Interviewer: How does a nanobody grip a site where small side chains and exposed backbone lie among charged groups? That is the problem on the nucleoside diphosphate kinase regulator from Alphaproteobacteria.

The target sequence is: MARTSRPPVTIASDTLDRLERLAEGAMARNPDLADRLLTELARARVLPPERMPEDVAGIGSAVTFRDETTGREQTVVLAWPEDADIAAGRASVLTPIGVALIGLRAGARFPWDTRAGETRELTVLAVGRADPVTPAA

The starting nanobody is: QVQLVESGGGLVQAGDSLRLSCAASGRTSSLFVMGWFRQAPGKERERVASILTKGNYTDYADSVKGRFTISRDNAKRTLYLQMNTLKPEDTAVYYCAARDLGNKSYWGQGTQVTVSS

The two are predicted to dock like this:
């Protein structure tokens, strides 16, 4: 929890280039966030889309996570920035929570810094597509 | 094992409203997302709306946004689709679908909606 060990990150090959371009494009406006995303992408395991595990968070994934201090659970759907809508439950991948969650597997634990400067531990409880059916159906 | 049964389809006039229901039975506590799909004659099946079983996420196809509303009654294990301002283009067989925590998908048998001008 106080340890800085980061969980594994797995990214689909067809989205890696776009994620890198987003981070690079954000460097001027939000260099800390951009650098955090690029750092995660640089260490990521990259798989072809057809080999991505179903319980690894990607664009379009519903991710449920728990704040281990408060027991509070939240669910967000990860989205590209142009599709984000917090009121509709879609969180941009180009946000602190989006950068923290992208590529994480169900069961992963990760550190999270609150706005008040407090560090918390969050646990990914569940990951699945926010679509009830696979595309081939 | 989960079973989904749609009801509420029928023949209506353009501009009318219709409410579809999908009763879920079996091990429904494992479902994490549900939705409605439709297939018009000669067309591919398309997603109409999706809703998570927890949280506040809903999503709609552009063609129905503002006219259709997806909702759930957790106590009754029922998914709804409220379809307002129906158009002839909404004519299709409507299917209920769901996905469980193991990422297995389930389908209903479909209910016909026909919208005449």
């Amino acid at each position: 929890m106080a340890r800085t060990s980061r969980p594994p990150v797995t990214i689909a090959s067809d989205t890696l280039d776009r994620l890198e371009r987003l981070a690079e494009g954000a460097m001027a406006r939000n260099p800390d966030l951009a650098d955090r995303l690029l750092t995660e992408l640089a260490r990521a395991r990259v798989l072809p889309p057809e080999r991505m595990p179903e319980d690894v968070a990607g664009i379009g994934s519903a991710v449920t996570f728990r704040d281990e201090t408060t027991g509070r659970e939240q669910t967000v759907v990860l989205a590209w920035p142009e599709d984000a809508d917090i009121a509709a439950g879609r969180a941009s991948v180009l946000t602190p929570i989006g950068v923290a969650l992208i590529g994480l597997r169900a069961g992963a634990r990760f550190p999270w810094d609150t706005r008040a400067g407090e560090t918390r531990e969050l646990t990914v409880l569940a990951v699945g597509r926010a679509d009830p059916v696979t595309p081939a159906a | 094992q989960v079973q989904l049964v749609e009801s509420g389809g029928g023949l209506v006039q353009a501009g009318d409203s219709l409410r579809l229901s999908c009763a879920a039975s079996g091990r429904t506590s494992s479902l994490f997302v549900m939705g409605w799909f439709r297939q018009a004659p000669g067309k591919e099946r398309e997603r109409v709306a999706s809703i998570l079983t927890k949280g506040n996420y809903t999503d709609y196809a552009d063609s129905v946004k503002g006219r259709f509303t997806i909702s759930r009654d957790n106590a009754k294990r029922t998914l709804y689709l409220q379809m307002n301002t129906l158009k002839p283009e909404d004519t299709a067989v409507y299917y209920c679908a769901a996905r469980d925590l193991g990422n297995k998908s389930y389908w209903g048998q479909g209910t016909q909606v026909t919208v005449s001008s």

Designer: It has to fit the shallow surface while giving buried polar groups a partner. Every structure and binding verdict here is computed, not measured. Numbering runs sequentially along each chain, and all mutations are in the nanobody's binding loops, the CDRs.

Interviewer: Take leucine in place of Lys54, glycine in place of Tyr57, threonine in place of Arg99 and arginine in place of Leu101.

Designer: This mutant comes out far ahead in the prediction and becomes the running best. In CDR3, Thr99 removes a positive charge beside the target's Arg129, while Arg101 forms a salt bridge with its Glu73. In CDR2, Leu54 only grazes the target, and Gly57 gives up tyrosine's packing. The pose shifts, letting Thr58 hydrogen-bond backbone to backbone with target Ala87. Better charge matching may help, but no mutation is isolated.

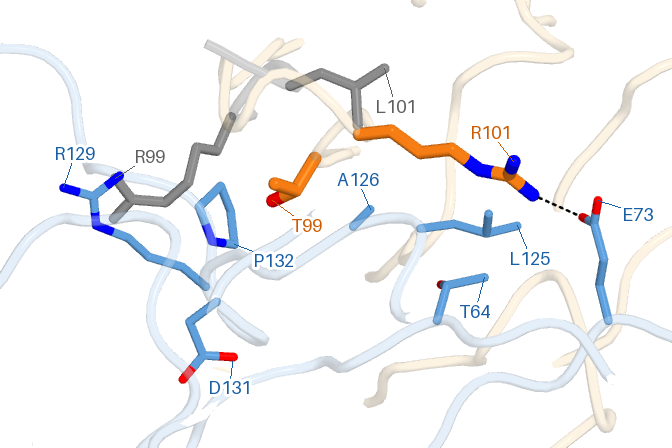
Threonine in place of Arg99 and arginine in place of Leu101 near target Arg129 and Glu73, with old side chains gray, new ones orange and target residues blue. In every panel, a dashed line is a polar contact in that particular model; the text follows the consensus of the predictions, so the two can differ.

Interviewer: What about leucine in place of Phe32, histidine in place of Leu52, serine in place of Leu54 and phenylalanine in place of Arg101?

Designer: It ranks far worse, with no reliable pose. Phe32 in CDR1 had rested on target Ala62 and Gly128, and Leu52 in CDR2 on Thr75. Phenylalanine cannot keep Arg101's salt bridge, though the blame may be shared.

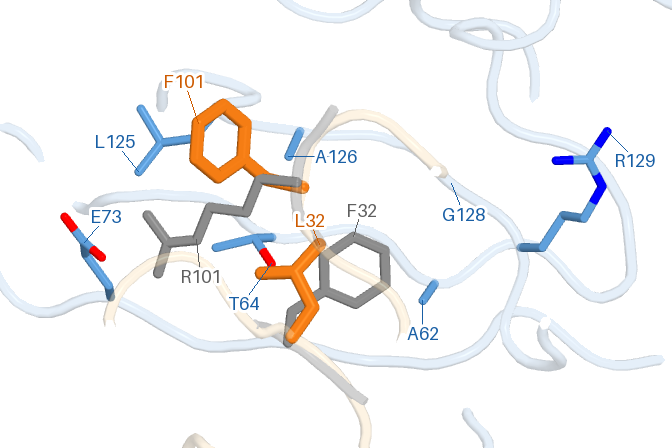
Phenylalanine in place of Arg101 and leucine in place of Phe32, overlaid on the earlier pose near target Glu73 and Ala62.

Interviewer: And tryptophan in place of Asn56, phenylalanine in place of Gly57, glutamate in place of Asn103 and isoleucine in place of Ser105?

Designer: A large predicted loss, and the placement becomes uncertain. The rings may crowd CDR2 near target Ala87. In CDR3, Asn103 had hydrogen-bonded to target Glu54, which glutamate could repel, and Ser105 to the backbone of target Val133.

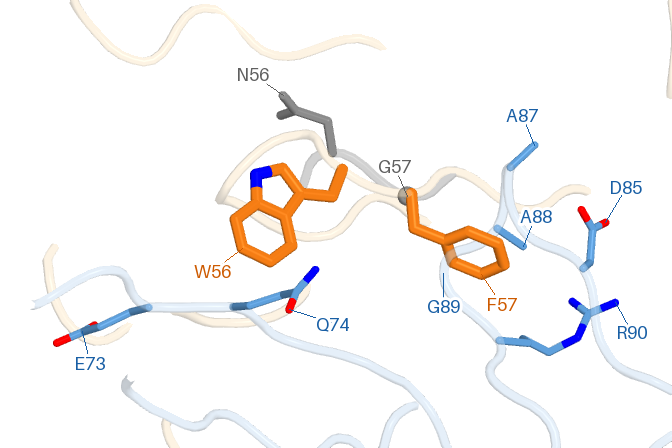
Tryptophan in place of Asn56 and phenylalanine in place of Gly57, overlaid on the earlier pose near target Ala87 and Gly89.

Interviewer: Suppose we put leucine in place of Phe32, proline in place of Thr58, valine in place of Asn103 and methionine in place of Ser105.

Designer: Predicted binding is sharply reduced, leaving no trustworthy pose. Proline lacks the backbone NH that Thr58 could offer target Ala87, and valine and methionine remove polar groups from CDR3. Any of these might matter.

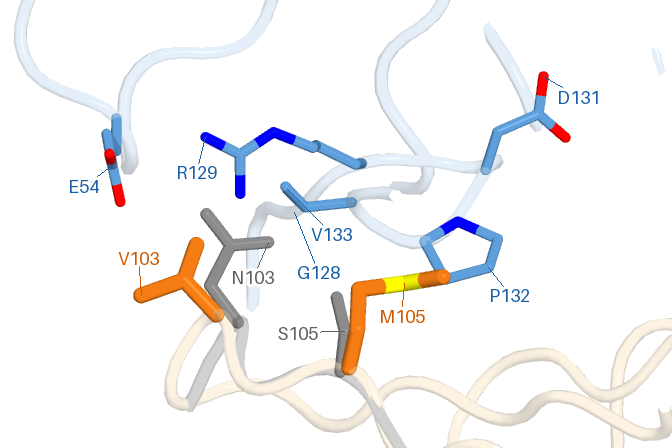
Valine in place of Asn103 and methionine in place of Ser105, overlaid on the earlier pose near target Glu54 and Val133.

Interviewer: What does isoleucine in place of Val33 do?

Designer: It comes out behind in the prediction. Either CDR1 side chain sits against target Ala130, and Asn103 even gains a backbone hydrogen bond to target Arg129. The contacts don't explain the loss.

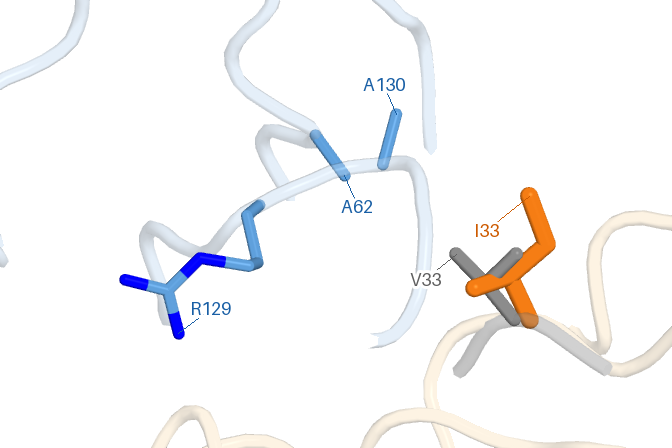
Isoleucine in place of Val33, near target Ala62, Arg129 and Ala130.

Interviewer: And threonine in place of Leu52?

Designer: This ranks far worse, and no dependable pose emerges. Leucine lay against target Thr75, and the shorter, more polar threonine probably cannot supply that hydrophobic cover.

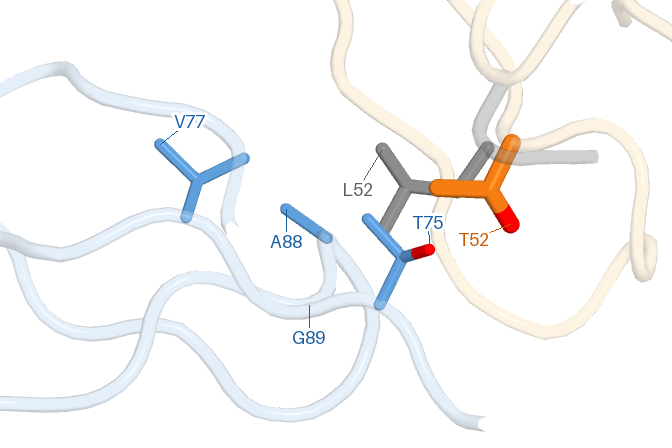
Threonine in place of Leu52, overlaid on the earlier pose near target Thr75 and Val77.

Interviewer: How about leucine in place of Phe32 by itself?

Designer: The modelled interface improves, making this the running best. Leucine keeps the contacts with target Ala62 and Gly128. Thr99 now meets that glycine and hydrogen-bonds to the target's Arg129 backbone, while Asn103 switches its Glu54 bond to that target residue's backbone. Losing the ring may let CDR3 settle closer. The earlier losses involving leucine here probably came from its companions.

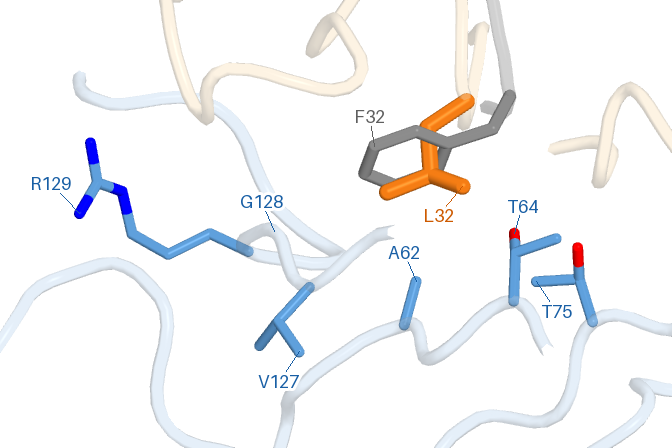
Leucine in place of Phe32, near target Ala62 and Gly128.

Interviewer: Consider isoleucine in place of Leu32, tryptophan in place of Arg101, asparagine in place of Gly102 and alanine in place of Ser105.

Designer: The modelled interface deteriorates badly. Ile32 loses target Ala62. Trp101 lies on target Leu125 and Ala126 but forfeits the salt bridge, and Ala105 drops the hydrogen bond to target Val133. Position 102 makes no lasting contact either way. The added ring apparently cannot offset these losses.

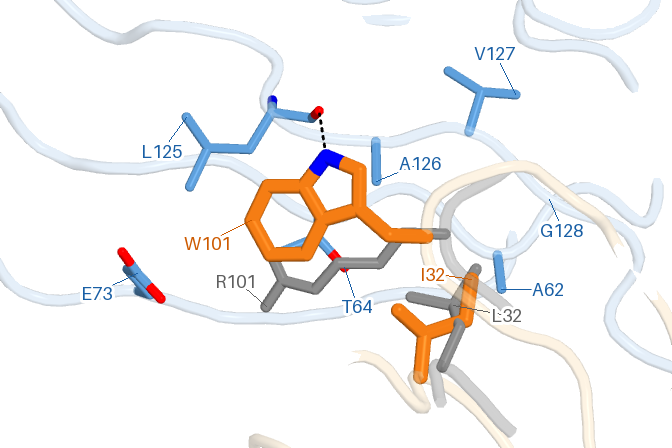
Isoleucine in place of Leu32 and tryptophan in place of Arg101, near target Ala62, Glu73 and Leu125.

Interviewer: What happens with threonine in place of Asp100?

Designer: A predicted gain, and it is carried forward. Aspartate had no stable contact, and threonine only brushes target Gly128 and Arg129. The effect seems indirect: CDR3 trades some contacts for others, with Gly102 bonding backbone to backbone with target Val127 and Thr99 reaching target Pro132.

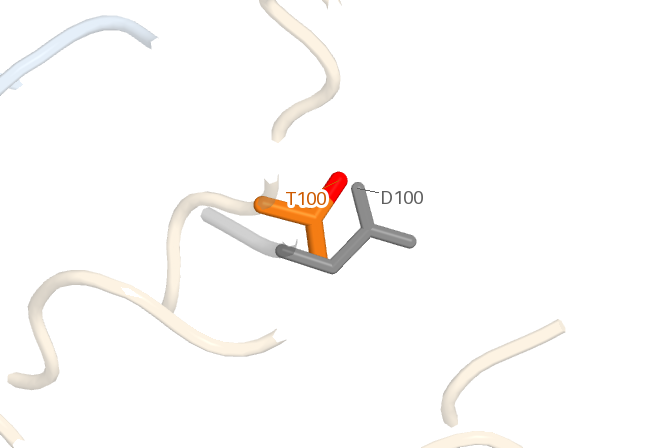
Threonine in place of Asp100, with no target residue close enough to draw.

Interviewer: Then methionine in place of Leu32, arginine in place of Ala97, tyrosine in place of Thr99 and aspartate in place of Gly102?

Designer: That falls far behind in the prediction, without a credible pose. Ala97 and Thr99 of CDR3 had nestled against target Pro132, where larger side chains may not fit. Aspartate might also disturb Gly102's backbone pairing.

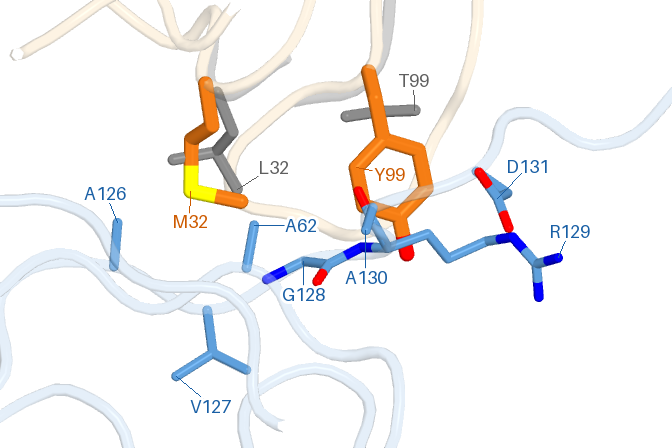
Methionine in place of Leu32 and tyrosine in place of Thr99, overlaid on the earlier pose near target Ala62 and Arg129.

Interviewer: Try phenylalanine in place of Leu32, tyrosine in place of Gly57, arginine in place of Thr99 and phenylalanine in place of Arg101.

Designer: Predicted binding drops steeply, and the pose is unresolved. The first three restore starting residues, plausibly bringing back bulk and the repulsion with target Arg129. Arg101, by now resting on target Ala126 without its salt bridge, is lost too.

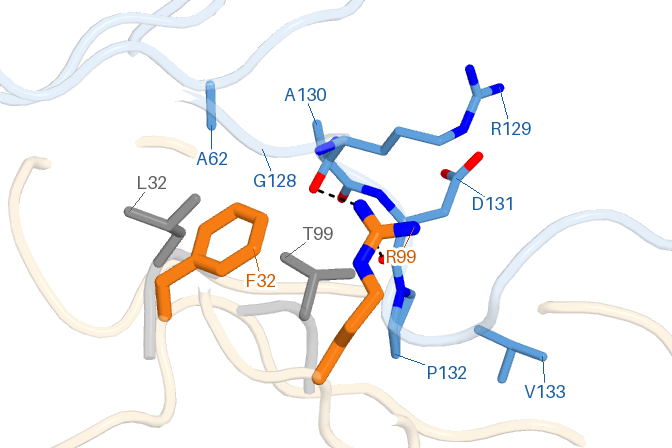
Arginine in place of Thr99 and phenylalanine in place of Leu32, near target Arg129 and Ala62.

Interviewer: What of valine in place of Thr53, glycine in place of Asn56, asparagine in place of Thr58 and arginine in place of Gly102?

Designer: This mutant ranks better and becomes the running best. Gly56 gains a backbone hydrogen bond with target Gly89, Asn58 keeps the one with Ala87, and Leu52 reaches target Val77. Val53 stays off the interface, and Arg102 gives up glycine's bond to target Val127. A more flexible CDR2 may lie closer, but the credit cannot be divided.

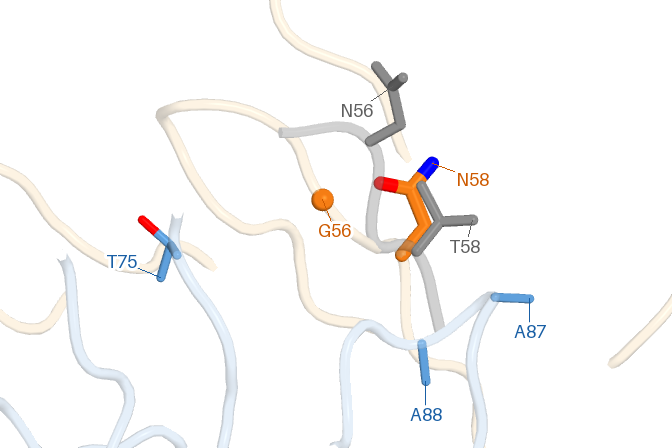
Glycine in place of Asn56 and asparagine in place of Thr58, near target Thr75, Ala87 and Ala88.

Interviewer: And serine in place of Leu54, tryptophan in place of Asn58, tryptophan in place of Thr99 and isoleucine in place of Thr100?

Designer: The predicted loss is large, with no convincing placement. Leu54 and Thr100 made only light contact. Thr99 fitted against target Gly128 and Arg129, and Asn58 bonded to target Ala87, so the bulky tryptophans are plausible suspects.

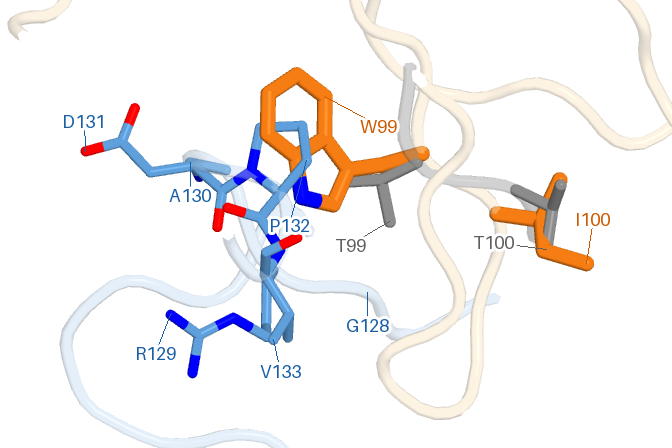
Tryptophan in place of Thr99 and isoleucine in place of Thr100, overlaid on the earlier pose near target Gly128 and Arg129.

Interviewer: How do isoleucine in place of Val33, alanine in place of Gly57, leucine in place of Arg102 and asparagine in place of Ser105 fare?

Designer: Far worse in the ranking, and the pose is in doubt. Isoleucine already ranked worse alone. Alanine may stiffen CDR2, and asparagine may be too long for serine's spot beside target Pro132 and Val133.

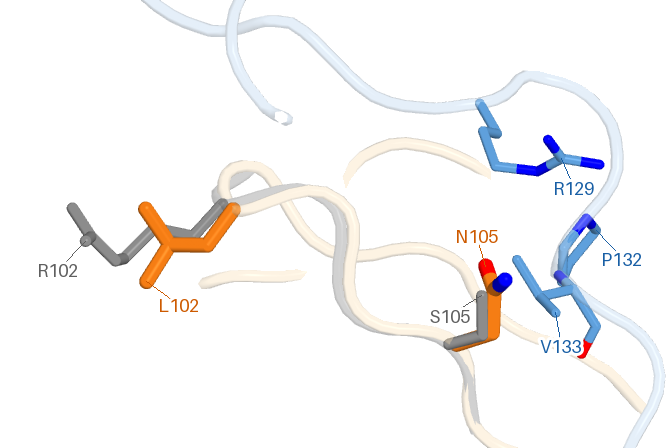
Asparagine in place of Ser105 and leucine in place of Arg102, overlaid on the earlier pose near target Arg129, Pro132 and Val133.

Interviewer: What about leucine in place of Arg101?

Designer: The modelled interface deteriorates markedly. Arginine lay against target Ala126, which leucine only skims. Leu52 loses target Val77 and Thr99 loses target Gly128, although Arg102 gains a salt bridge with target Asp55. Arginine's reach and charge together may help seat the loop.

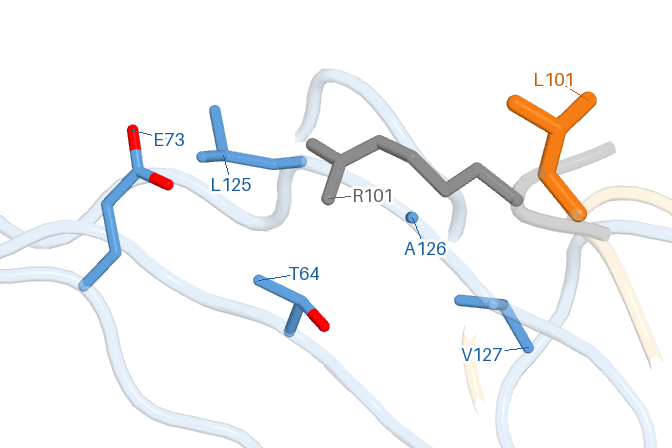
Leucine in place of Arg101, near target Glu73, Ala126 and Val127.

Interviewer: Take isoleucine in place of Leu32, aspartate in place of Gly56, arginine in place of Asn58 and serine in place of Lys104.

Designer: It comes out far behind in the prediction. Ile32 loosens against target Ala62 and Gly128, Asp56 loses the bond to target Gly89, and Ser104 in CDR3 loses lysine's salt bridge with target Glu54. Arg58 keeps the backbone bond to target Ala87, which needs no particular side-chain group.

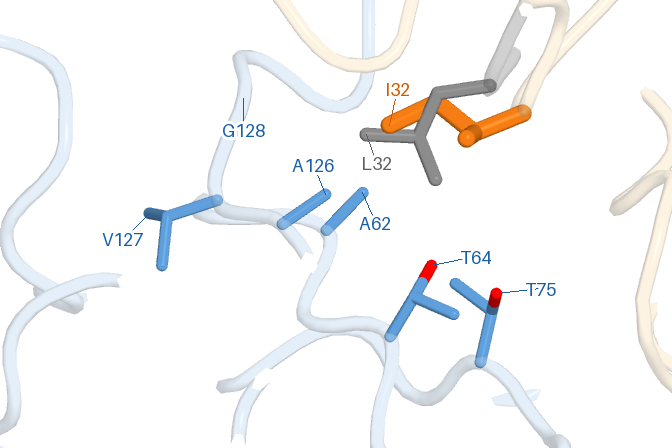
Isoleucine in place of Leu32, near target Ala62, Thr64 and Gly128.

Interviewer: And glutamine in place of Leu32, tryptophan in place of Gly57, aspartate in place of Asn103 and leucine in place of Ser105?

Designer: Predicted binding is greatly reduced, with no settled pose. Asn103 had bonded to the backbone of target Glu54 and Arg129, and aspartate's side chain cannot donate hydrogen bonds. Glutamine makes a nonpolar contact polar, while the other two add bulk. The cause isn't isolated.

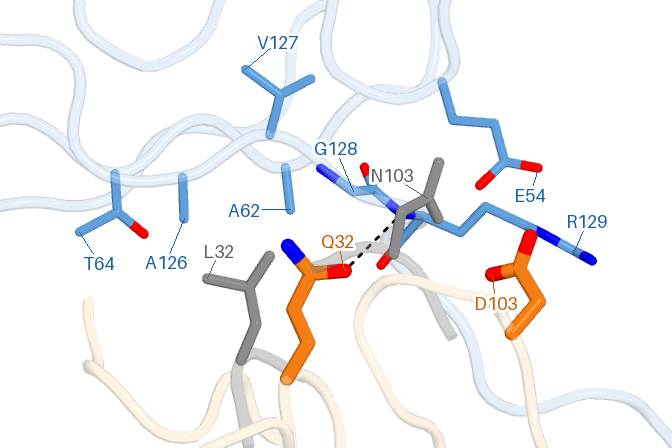
Glutamine in place of Leu32 and aspartate in place of Asn103, near target Glu54, Ala62 and Arg129.

Interviewer: Which design is best overall?

Designer: The running best that gained Val53, Gly56, Asn58 and Arg102. It ranks far better than the start, with a confidently predicted interface.

Its sequence is: QVQLVESGGGLVQAGDSLRLSCAASGRTSSLLVMGWFRQAPGKERERVASILVLGGGNDYADSVKGRFTISRDNAKRTLYLQMNTLKPEDTAVYYCAATTRRNKSYWGQGTQVTVSS

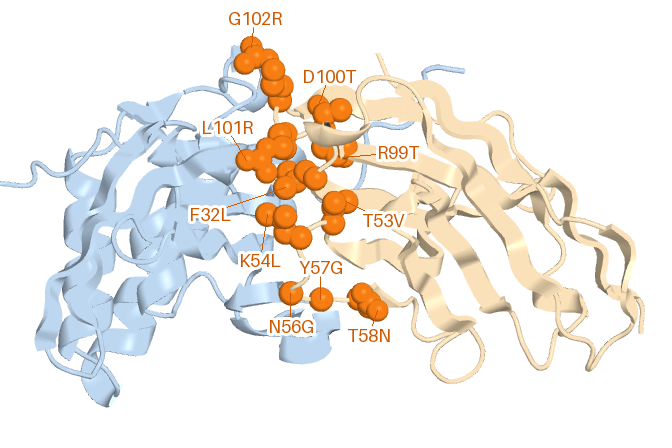
The final complex, with the target pale blue, the nanobody pale orange and side chains differing from the start as orange spheres.

Interviewer: So what does this target want?

Designer: The predictions favor close packing and hydrogen bonds to its backbone. Single mutations support Leu32 over target Ala62 and Gly128, Val33 at Ala130, Leu52 on Thr75 and Val77, Arg101 at Ala126, and threonine over aspartate at 100.

Less directly, they favor glycines at 56 and 57 and small polar side chains at 99, 103 and 105. Asp59 and Lys104 complement target Arg90 and Glu54, while framework Phe37 and Trp107 cover target Pro132. Avoid shortening Leu52 or Arg101 and enlarging Val33. Judging from combined mutations, also avoid bulk at 57, 99 and 105, and like charges facing target Arg129 or Glu54.